User: The target is a DUF402 domain-containing protein from Streptomycetaceae: MPSSDAPRWLRPLGPGVRTLPAGEWWDAVRVPLATGLSILEHLGPRTGAVIEDGYGGSGILYWLVPPGEAVDWHLPPAQILGPGSHVAIPPRHRTYAPGLHWRVPPTRTRHWTDPAGLHAALRATLS

The starting antibody Fv, numbered sequentially along its heavy (HC) and light (LC) chains, is: VH: QVQLVQSGAEVKKPGASVKVSCKASGYTFTDYVINWVRQAPRQGLEWMGMINPEIGYTRYAQKFKDRVTMTRDTSTSTVYMELSSLRSEDTAVYYCARIPFEDGGISVIAYWGQGTLVTVSS VL: DIVMTQTPLSLSVTPGQPASISCRSSESLVDSLGINLLYWYLHKPGQPPQLLIYLASDRGSGVPDRFSGSGSGTDFTLKISRVEAEDVGVYYCMQSAQASYTFGGGTKVEIK

A model of the two together, with the target as the first chain:
């Protein structure tokens, strides 16, 4: 029997990309792809879900964190997307390039990245 | 069949607190954020804040952040809004509401409670 | 907080005639995806507010097609192509582009 471990906020999926607000179930941390790949290496299996947007010649990675936990972060070029922002969310099964997809798919219990861990990885990568 | 049923009207004196309840039914309570909005007599709508009932995360409008607390009880599918240090200007109808998601092919239906009149008078 | 300014403050309309309501925000309501985070609500006497338009131009469920929303950035318009008796009430715009959501001051629509 297939088990859908998708987070509650991802359950009512249409077939395409959905725009969901930050500041309810998660906030997002947006970084350029090169920086993001270094962060992924630093975090290893500790990472939560990661969205990759590969359109436009330069890639972008988005990390999901618990809402309100990154509000005071100032770590350019990383951009904190909290309340008032929206994030394009790929369908849960879109896990392959090209285009918007889950580089690290979420599960019900593992969709956030630990904020302290992500912050440390950002500082290590950006310094 | 989605319903948000609020507690009854309250009369309070300045300086007191009020706690309004909002009981949800007809859907999975923890799947949706609940917002609180009020309207004072002869005034427009004013957003007060929101609560995520699954994780307990809250966000409050700056105007109210020092006086409002929102909580939930998942066992009774109920959210609460408590406003302290009441003033006569807090006389208003208070609504709880599910504000729908913006996109994704789901029918966009807003559900609002019936409203709770809170009167603050000396 | 983003200030939302509605004009006119009130509007008296002959039944069957069009109506137009303007909403202007003190800051852009466009998110990083190009989406305008602007909503229109109708608050009828004795009822809770009801959603009419979301994301500037999309009609809510069950909303008649005589209602339409348009605009982008800081300037938005709600139009009613033919006002009917059941359209009486106060219309509000609302933004979700910042942490604190804010409503416009409202536009009262009456039948004359």
């Amino acid at each position: 029997m297939p088990s859908s471990d998708a987070p509650r906020w991802l359950r009512p999926l249409g077939p395409g990309v959905r725009t969901l607000p930050a500041g309810e179930w998660w906030d997002a941390v947006r970084v350029p792809l090169a920086t993001g790949l270094s962060i992924l290496e630093h975090l290893g299996p500790r990472t939560g879900a990661v969205i990759e947007d590969g359109y436009g010649g330069s890639g972008i990675l988005y990390w999901l964190v618990p809402p309100g936990e990154a509000v005071d972060w100032h770590l350019p070029p990383a951009q904190i997307l909290g309340p008032g922002s929206h994030v394009a969310i790929p369908p849960r099964h879109r896990t392959y390039a090209p285009g918007l997809h889950w580089r690290v798919p979420p599960t019900r219990t593992r969709h956030w990245t630990d904020p302290a861990g992500l912050h440390a990885a950002l500082r290590a990568t950006l310094s | 069949q989605v319903q948000l049923v609020q507690s009854g009207a309250e009369v309070k004196k300045p300086g007191a607190s009020v706690k309004v309840s909002c009981k949800a039914s007809g859907y999975t309570f923890t799947d949706y954020v609940i917002n609180w909005v009020r309207q004072a007599p002869r005034q427009g709508l004013e957003w007060m804040g929101m609560i995520n009932p699954e994780i307990g995360y809250t966000r409050y409008a700056q105007k109210f952040k020092d006086r409002v607390t929102m909580t939930r009880d998942t066992s009774t599918s109920t959210v609460y809004m408590e406003l302290s240090s009441l003033r006569s200007e807090d006389t208003a109808v208070y609504y709880c509401a599910r504000i729908p998601f913006e996109d994704g092919g789901i029918s966009v239906i807003a559900y609002w409670g019936q409203g709770t009149l809170v009167t603050v008078s000396s | 907080d983003i200030v939302m300014t509605q004009t006119p403050l009130s509007l008296s309309v002959t039944p069957g005639q069009p109506a137009s309501i303007s909403c202007r925000s003190s800051e852009s309501l466009v998110d990083s995806l190009g989406i305008n985070l602007l909503y229109w609500y109708l608050h009828k006497p004795g009822q809770p507010p009801q959603l009419l338009i979301y994301l500037a131009s999309d009609r809510g469920s069950g909303v008649p097609d005589r209602f339409s929303g348009s605009g982008s950035g800081t300037d938005f318009t709600l139009k009613i192509s033919r006002v009917e008796a059941e359209d009486v009430g106060v219309y509000y715009c609302m933004q979700s582009a910042q942490a604190s959501y804010t409503f416009g001051g409202g536009t009262k629509v009456e039948i004359k």

Reply: All structures and outcomes here are computed predictions, plausible but never measured.

User: Assess whether F to Y at HC position 101 damages binding. This CDR-H3 phenylalanine rests against target L20 and P21.

Reply: It doesn't; predicted binding improves, and this candidate becomes the current lead. Tyrosine keeps both contacts and adds target W25, probably because its hydroxyl extends the ring's reach. Elsewhere, LC Y101 gains a hydrogen bond to target E24, while LC L33 loses target V87.

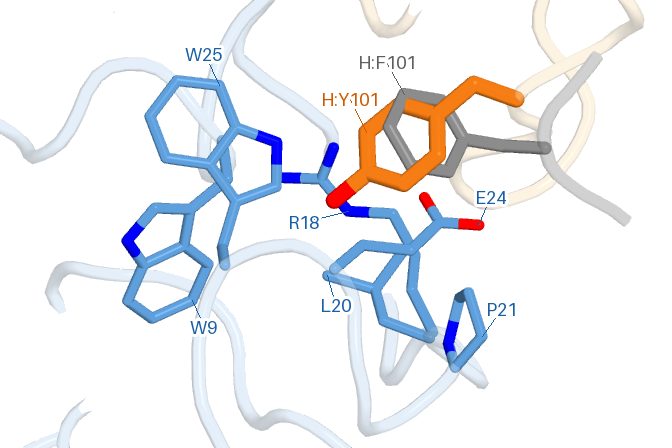
F to Y at HC position 101 near target L20, P21 and W25, with the old side chain gray, the new orange and target residues blue. Only one of the repeated predictions is pictured each time, with dashes for its possible hydrogen bonds; a bond that most other predictions lack is treated as absent in the text.

User: In what direction, if any, would R to K at HC position 59 move binding? This CDR-H2 arginine hydrogen-bonds to the backbone of target G23 and touches target P83.

Reply: Sharply downward, in the prediction, with no reliable placement of the antibody. Lysine keeps the charge, so arginine's reach and flat, hydrogen-bonding guanidinium group likely matter.

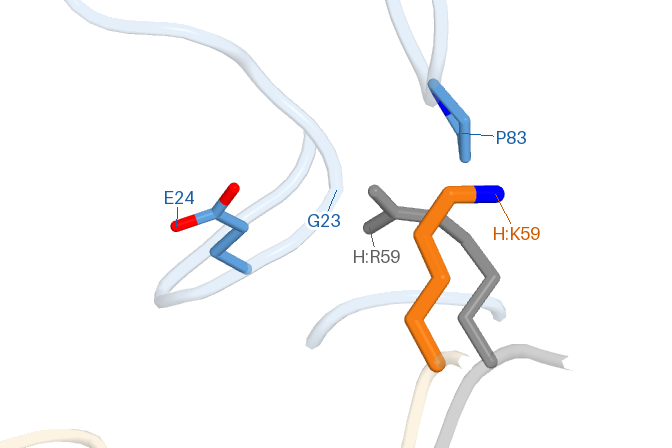
R to K at HC position 59, near target G23 and P83.

User: In CDR-H3, HC D103 forms a salt bridge with target R18, while HC G104 has no lasting contact. Any binding benefit from D to G at position 103 with G to A at position 104?

Reply: None. The pair is a large predicted liability, and the complex becomes uncertain. Losing the salt bridge could be responsible, as could moving the loop's flexible glycine; this candidate cannot separate them.

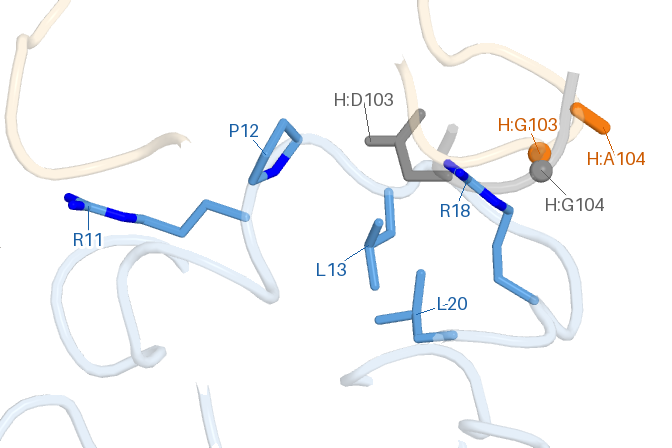
D to G at HC position 103 and G to A at HC position 104, near target R11 and R18.

User: Is R to N at HC position 59, replacing the arginine that meets target G23 and P83, neutral for binding?

Reply: No, it's predicted to be very detrimental, and no trustworthy binding mode emerges. Asparagine can donate hydrogen bonds, but is probably too short to span this gap.

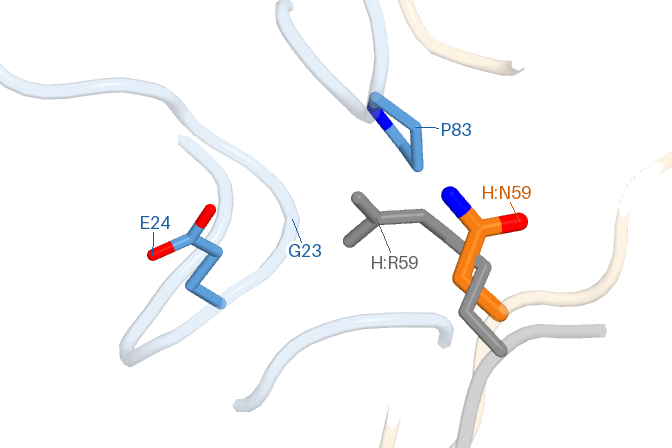
R to N at HC position 59, near target G23 and P83.

User: HC E54, in CDR-H2, lies against target R8 and W25, forming a salt bridge with the arginine. Does E to A at position 54 help or hurt?

Reply: It hurts modelled binding and leaves the antibody's position in doubt. Alanine has no charge and little packing surface, so it likely gives up both interactions.

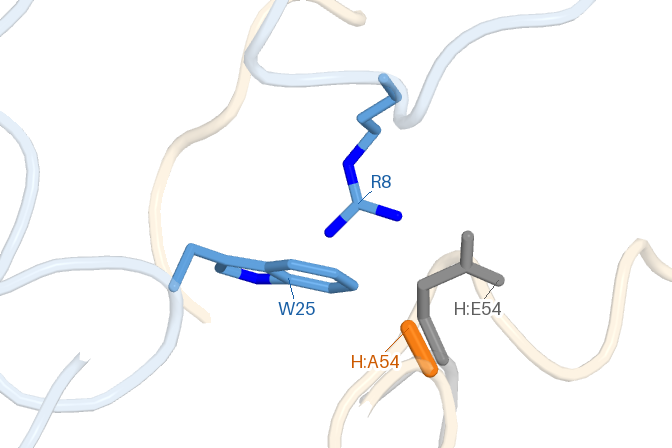
E to A at HC position 54, near target R8 and W25.

User: Assess whether Y to E at HC position 101 with A to Q at LC position 97 damages binding. The tyrosine contacts target L20, P21 and W25; the CDR-L3 alanine grazes target G84 and H86.

Reply: It does; predicted binding suffers badly, with no dependable arrangement of the partners. Glutamate may put charge against a nonpolar patch, and glutamine may crowd its site, but neither change is isolated.

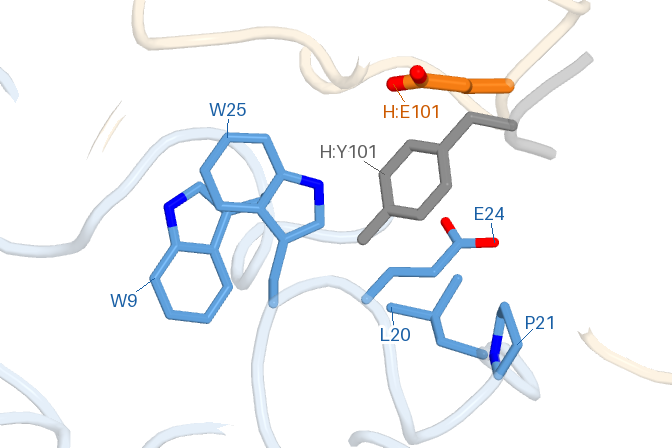
Y to E at HC position 101, near target L20, P21 and W25.

User: In what direction would Y to L at HC position 57 with A to V at LC position 99 move binding? The tyrosine leans on target P67, the alanine on target P83.

Reply: Steeply downward, as computed, and the docking is unresolved. Aromatic rings stack well on proline, which leucine may not match, while branched valine may be too bulky. Either or both could contribute.

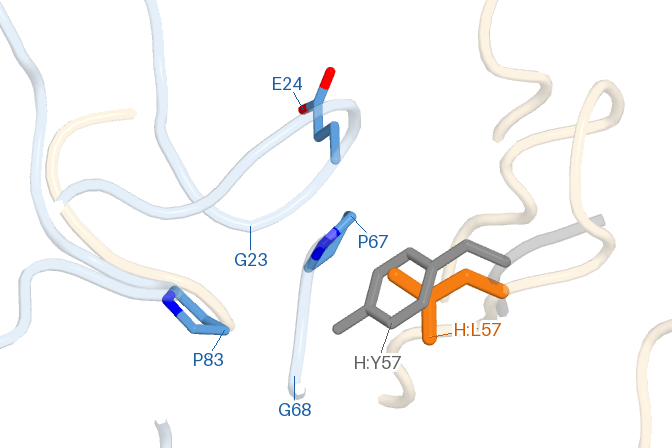
Y to L at HC position 57, near target P67 and G68.

User: In CDR-L1, LC L33 touches target T19 and A88, and LC L37 touches target H86. Any benefit from L to T at position 33 with L to Y at position 37?

Reply: None. Together they're a major predicted liability, yielding no credible complex. Threonine offers less nonpolar surface and tyrosine needs more room, so either might spoil the fit.

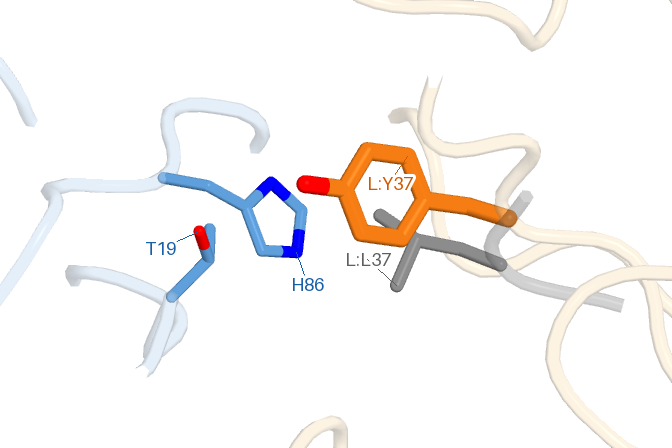
L to Y at LC position 37, near target T19 and H86.

User: Is E to D at HC position 54, shortening the acid beside target R8 and W25, a neutral change?

Reply: Yes, about neutral in the prediction, so the current lead keeps glutamate. Aspartate preserves the salt bridge to target R8 and packing with target W25, though LC Y101 loses its hydrogen bond to target E24. Charge seems to matter more than length.

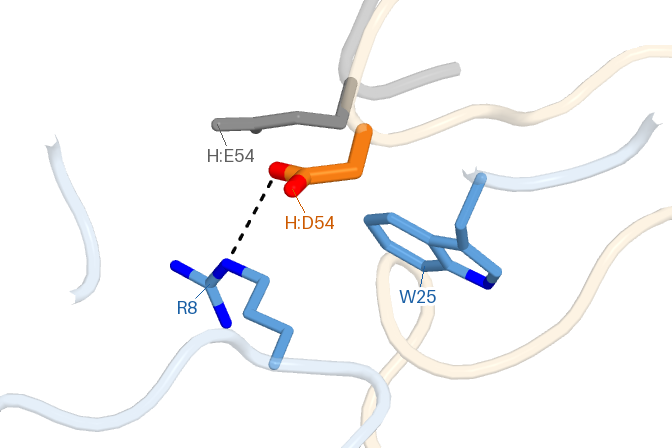
E to D at HC position 54, near target R8 and W25.

User: Does R to H at HC position 59, where arginine reaches target G23 and P83, help or hurt?

Reply: It hurts predicted binding greatly, and the antibody cannot be placed with confidence. Histidine is shorter and mostly uncharged. Like lysine and asparagine, it apparently cannot reproduce arginine's geometry.

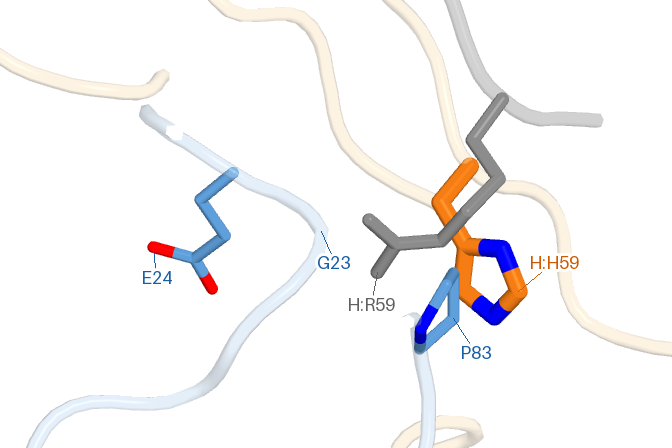
R to H at HC position 59, near target G23 and P83.

User: Assess whether E to K at HC position 54, where glutamate meets target R8 and W25, damages binding.

Reply: It does; expected binding suffers severely, and the new contacts are unclear. Lysine probably repels target R8. That fits the series: another acid is tolerated, no charge is worse, and reversed charge is far worse.

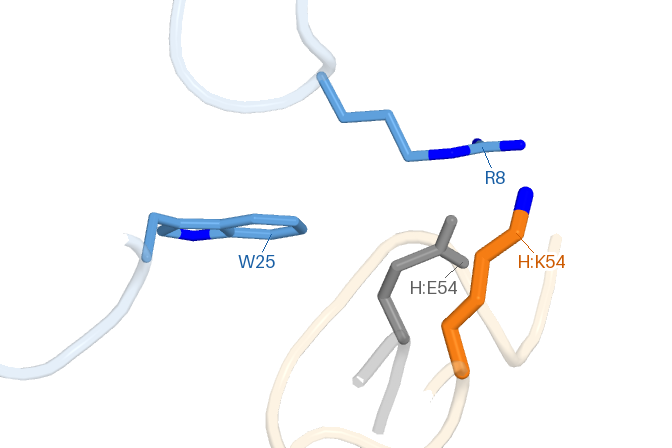
E to K at HC position 54, laid onto the earlier design's pose near target R8 and W25.

User: Which way, if any, would A to S at LC position 97 move binding? The alanine only brushes target G84 and H86.

Reply: Downward, by prediction, with no settled binding mode. Such faint contacts don't explain the loss.

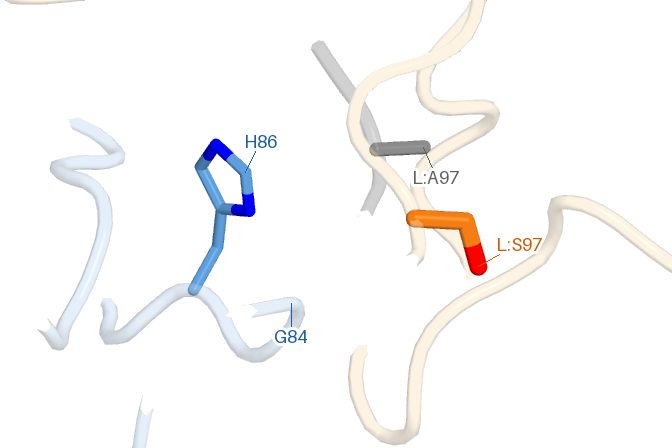
A to S at LC position 97, near target G84 and H86.

User: Any binding benefit from S to N at LC position 32? This CDR-L1 serine just skims target H86.

Reply: Yes, a large predicted benefit, making this the current lead. Asparagine packs against target S85 and hydrogen-bonds to the backbone of target H86; its longer amide side chain probably closes a gap that serine cannot. LC D31 gains a hydrogen bond to that histidine, LC L33 packs against it, and HC I55 reaches target W25. The bond between LC Y101 and target E24 is lost.

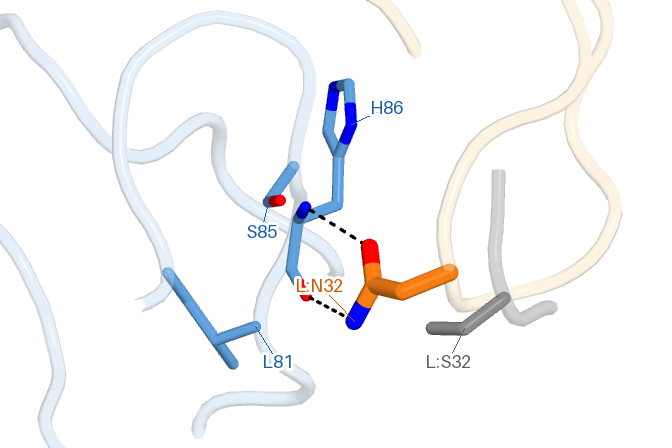
S to N at LC position 32 near target L81, S85 and H86, with the old binder laid onto the new pose.

User: Is N to V at HC position 52 with N to L at LC position 32 neutral? HC N52 bonds to target E24's backbone and touches target W25; LC N32 does likewise with target H86 and S85.

Reply: No, it's computed to be highly detrimental. The antibody sits differently: HC V52 grazes target T109, while LC L32 meets target E24 and W25, its backbone hydrogen-bonding to the glutamate. Neither new side chain can form hydrogen bonds, so two anchors are probably lost, though their shares are unknown.

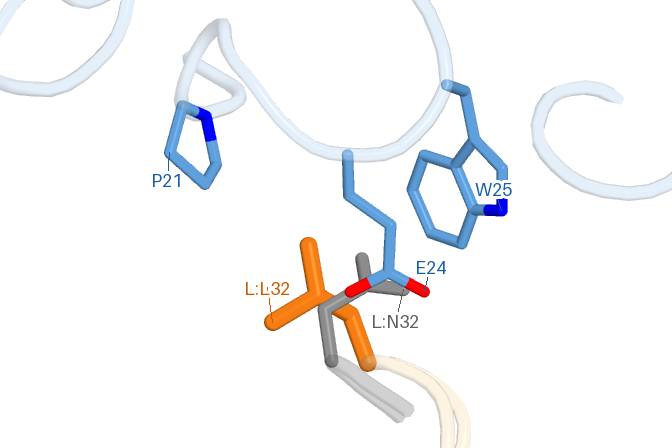
N to L at LC position 32 near target P21, E24 and W25, with the old binder laid onto the new pose.

User: Does P to A at HC position 100 with I to L at LC position 35 help or hurt? The proline has no persistent target contact; the isoleucine lightly touches target T19 and H86.

Reply: It helps predicted binding, and this candidate becomes the current lead. LC L35 packs against target H86, while HC A100 still makes no regular contact. HC G104 gains a backbone-to-backbone hydrogen bond with target T19, HC I106 packs on that threonine, and HC S107 hydrogen-bonds to target E24, although HC Y101 loses target P21. Removing proline may let CDR-H3 resettle, and leucine may fit better, but neither earns the credit alone.

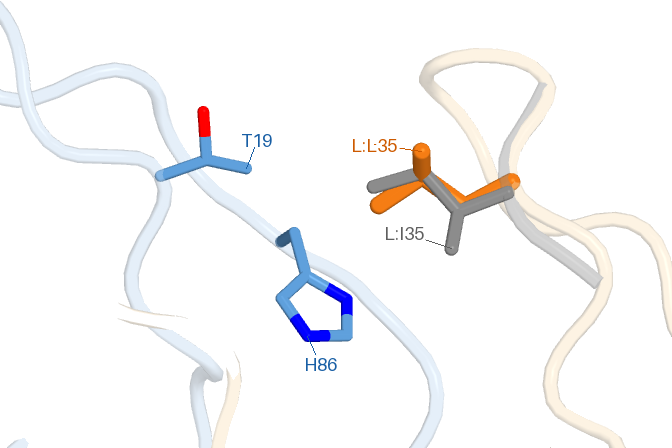
I to L at LC position 35, near target T19 and H86.

User: Which candidate is best overall?

Reply: The current lead, predicted to bind far better than the start. It carries F to Y at HC position 101, P to A at HC position 100, S to N at LC position 32 and I to L at LC position 35.

Its sequence is: VH: QVQLVQSGAEVKKPGASVKVSCKASGYTFTDYVINWVRQAPRQGLEWMGMINPEIGYTRYAQKFKDRVTMTRDTSTSTVYMELSSLRSEDTAVYYCARIAYEDGGISVIAYWGQGTLVTVSS VL: DIVMTQTPLSLSVTPGQPASISCRSSESLVDNLGLNLLYWYLHKPGQPPQLLIYLASDRGSGVPDRFSGSGSGTDFTLKISRVEAEDVGVYYCMQSAQASYTFGGGTKVEIK

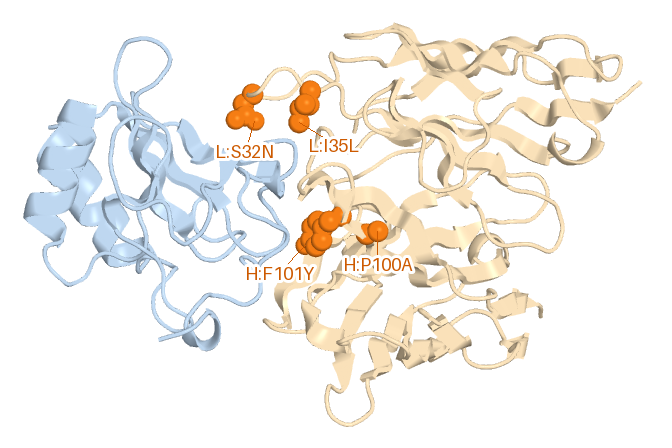
The whole final complex, with the target pale blue, the binder pale orange and side chains that differ from the start as orange spheres.

User: What does this target want from a binder?

Reply: The predictions favor side chains that hydrogen-bond to its backbone: arginine at HC 59 for target G23, asparagine at LC 32 for target H86, and probably asparagine at HC 52 for target E24. They also favor either acid at HC 54 facing target R8, tyrosine at HC 101 beside target L20, and alanine at LC 97.

Paired changes give more tentative support to leucines at LC 33, 35 and 37 around target H86, tyrosine at HC 57 and alanine at LC 99 against target prolines, and a CDR-H3 with HC A100, D103 and G104.

They argue against lysine, asparagine or histidine at HC 59, and against removing or reversing the charge at HC 54. Less certainly, they disfavor an acid at HC 101, nonpolar replacements for the anchoring asparagines, and extra bulk at the CDR-L3 alanines.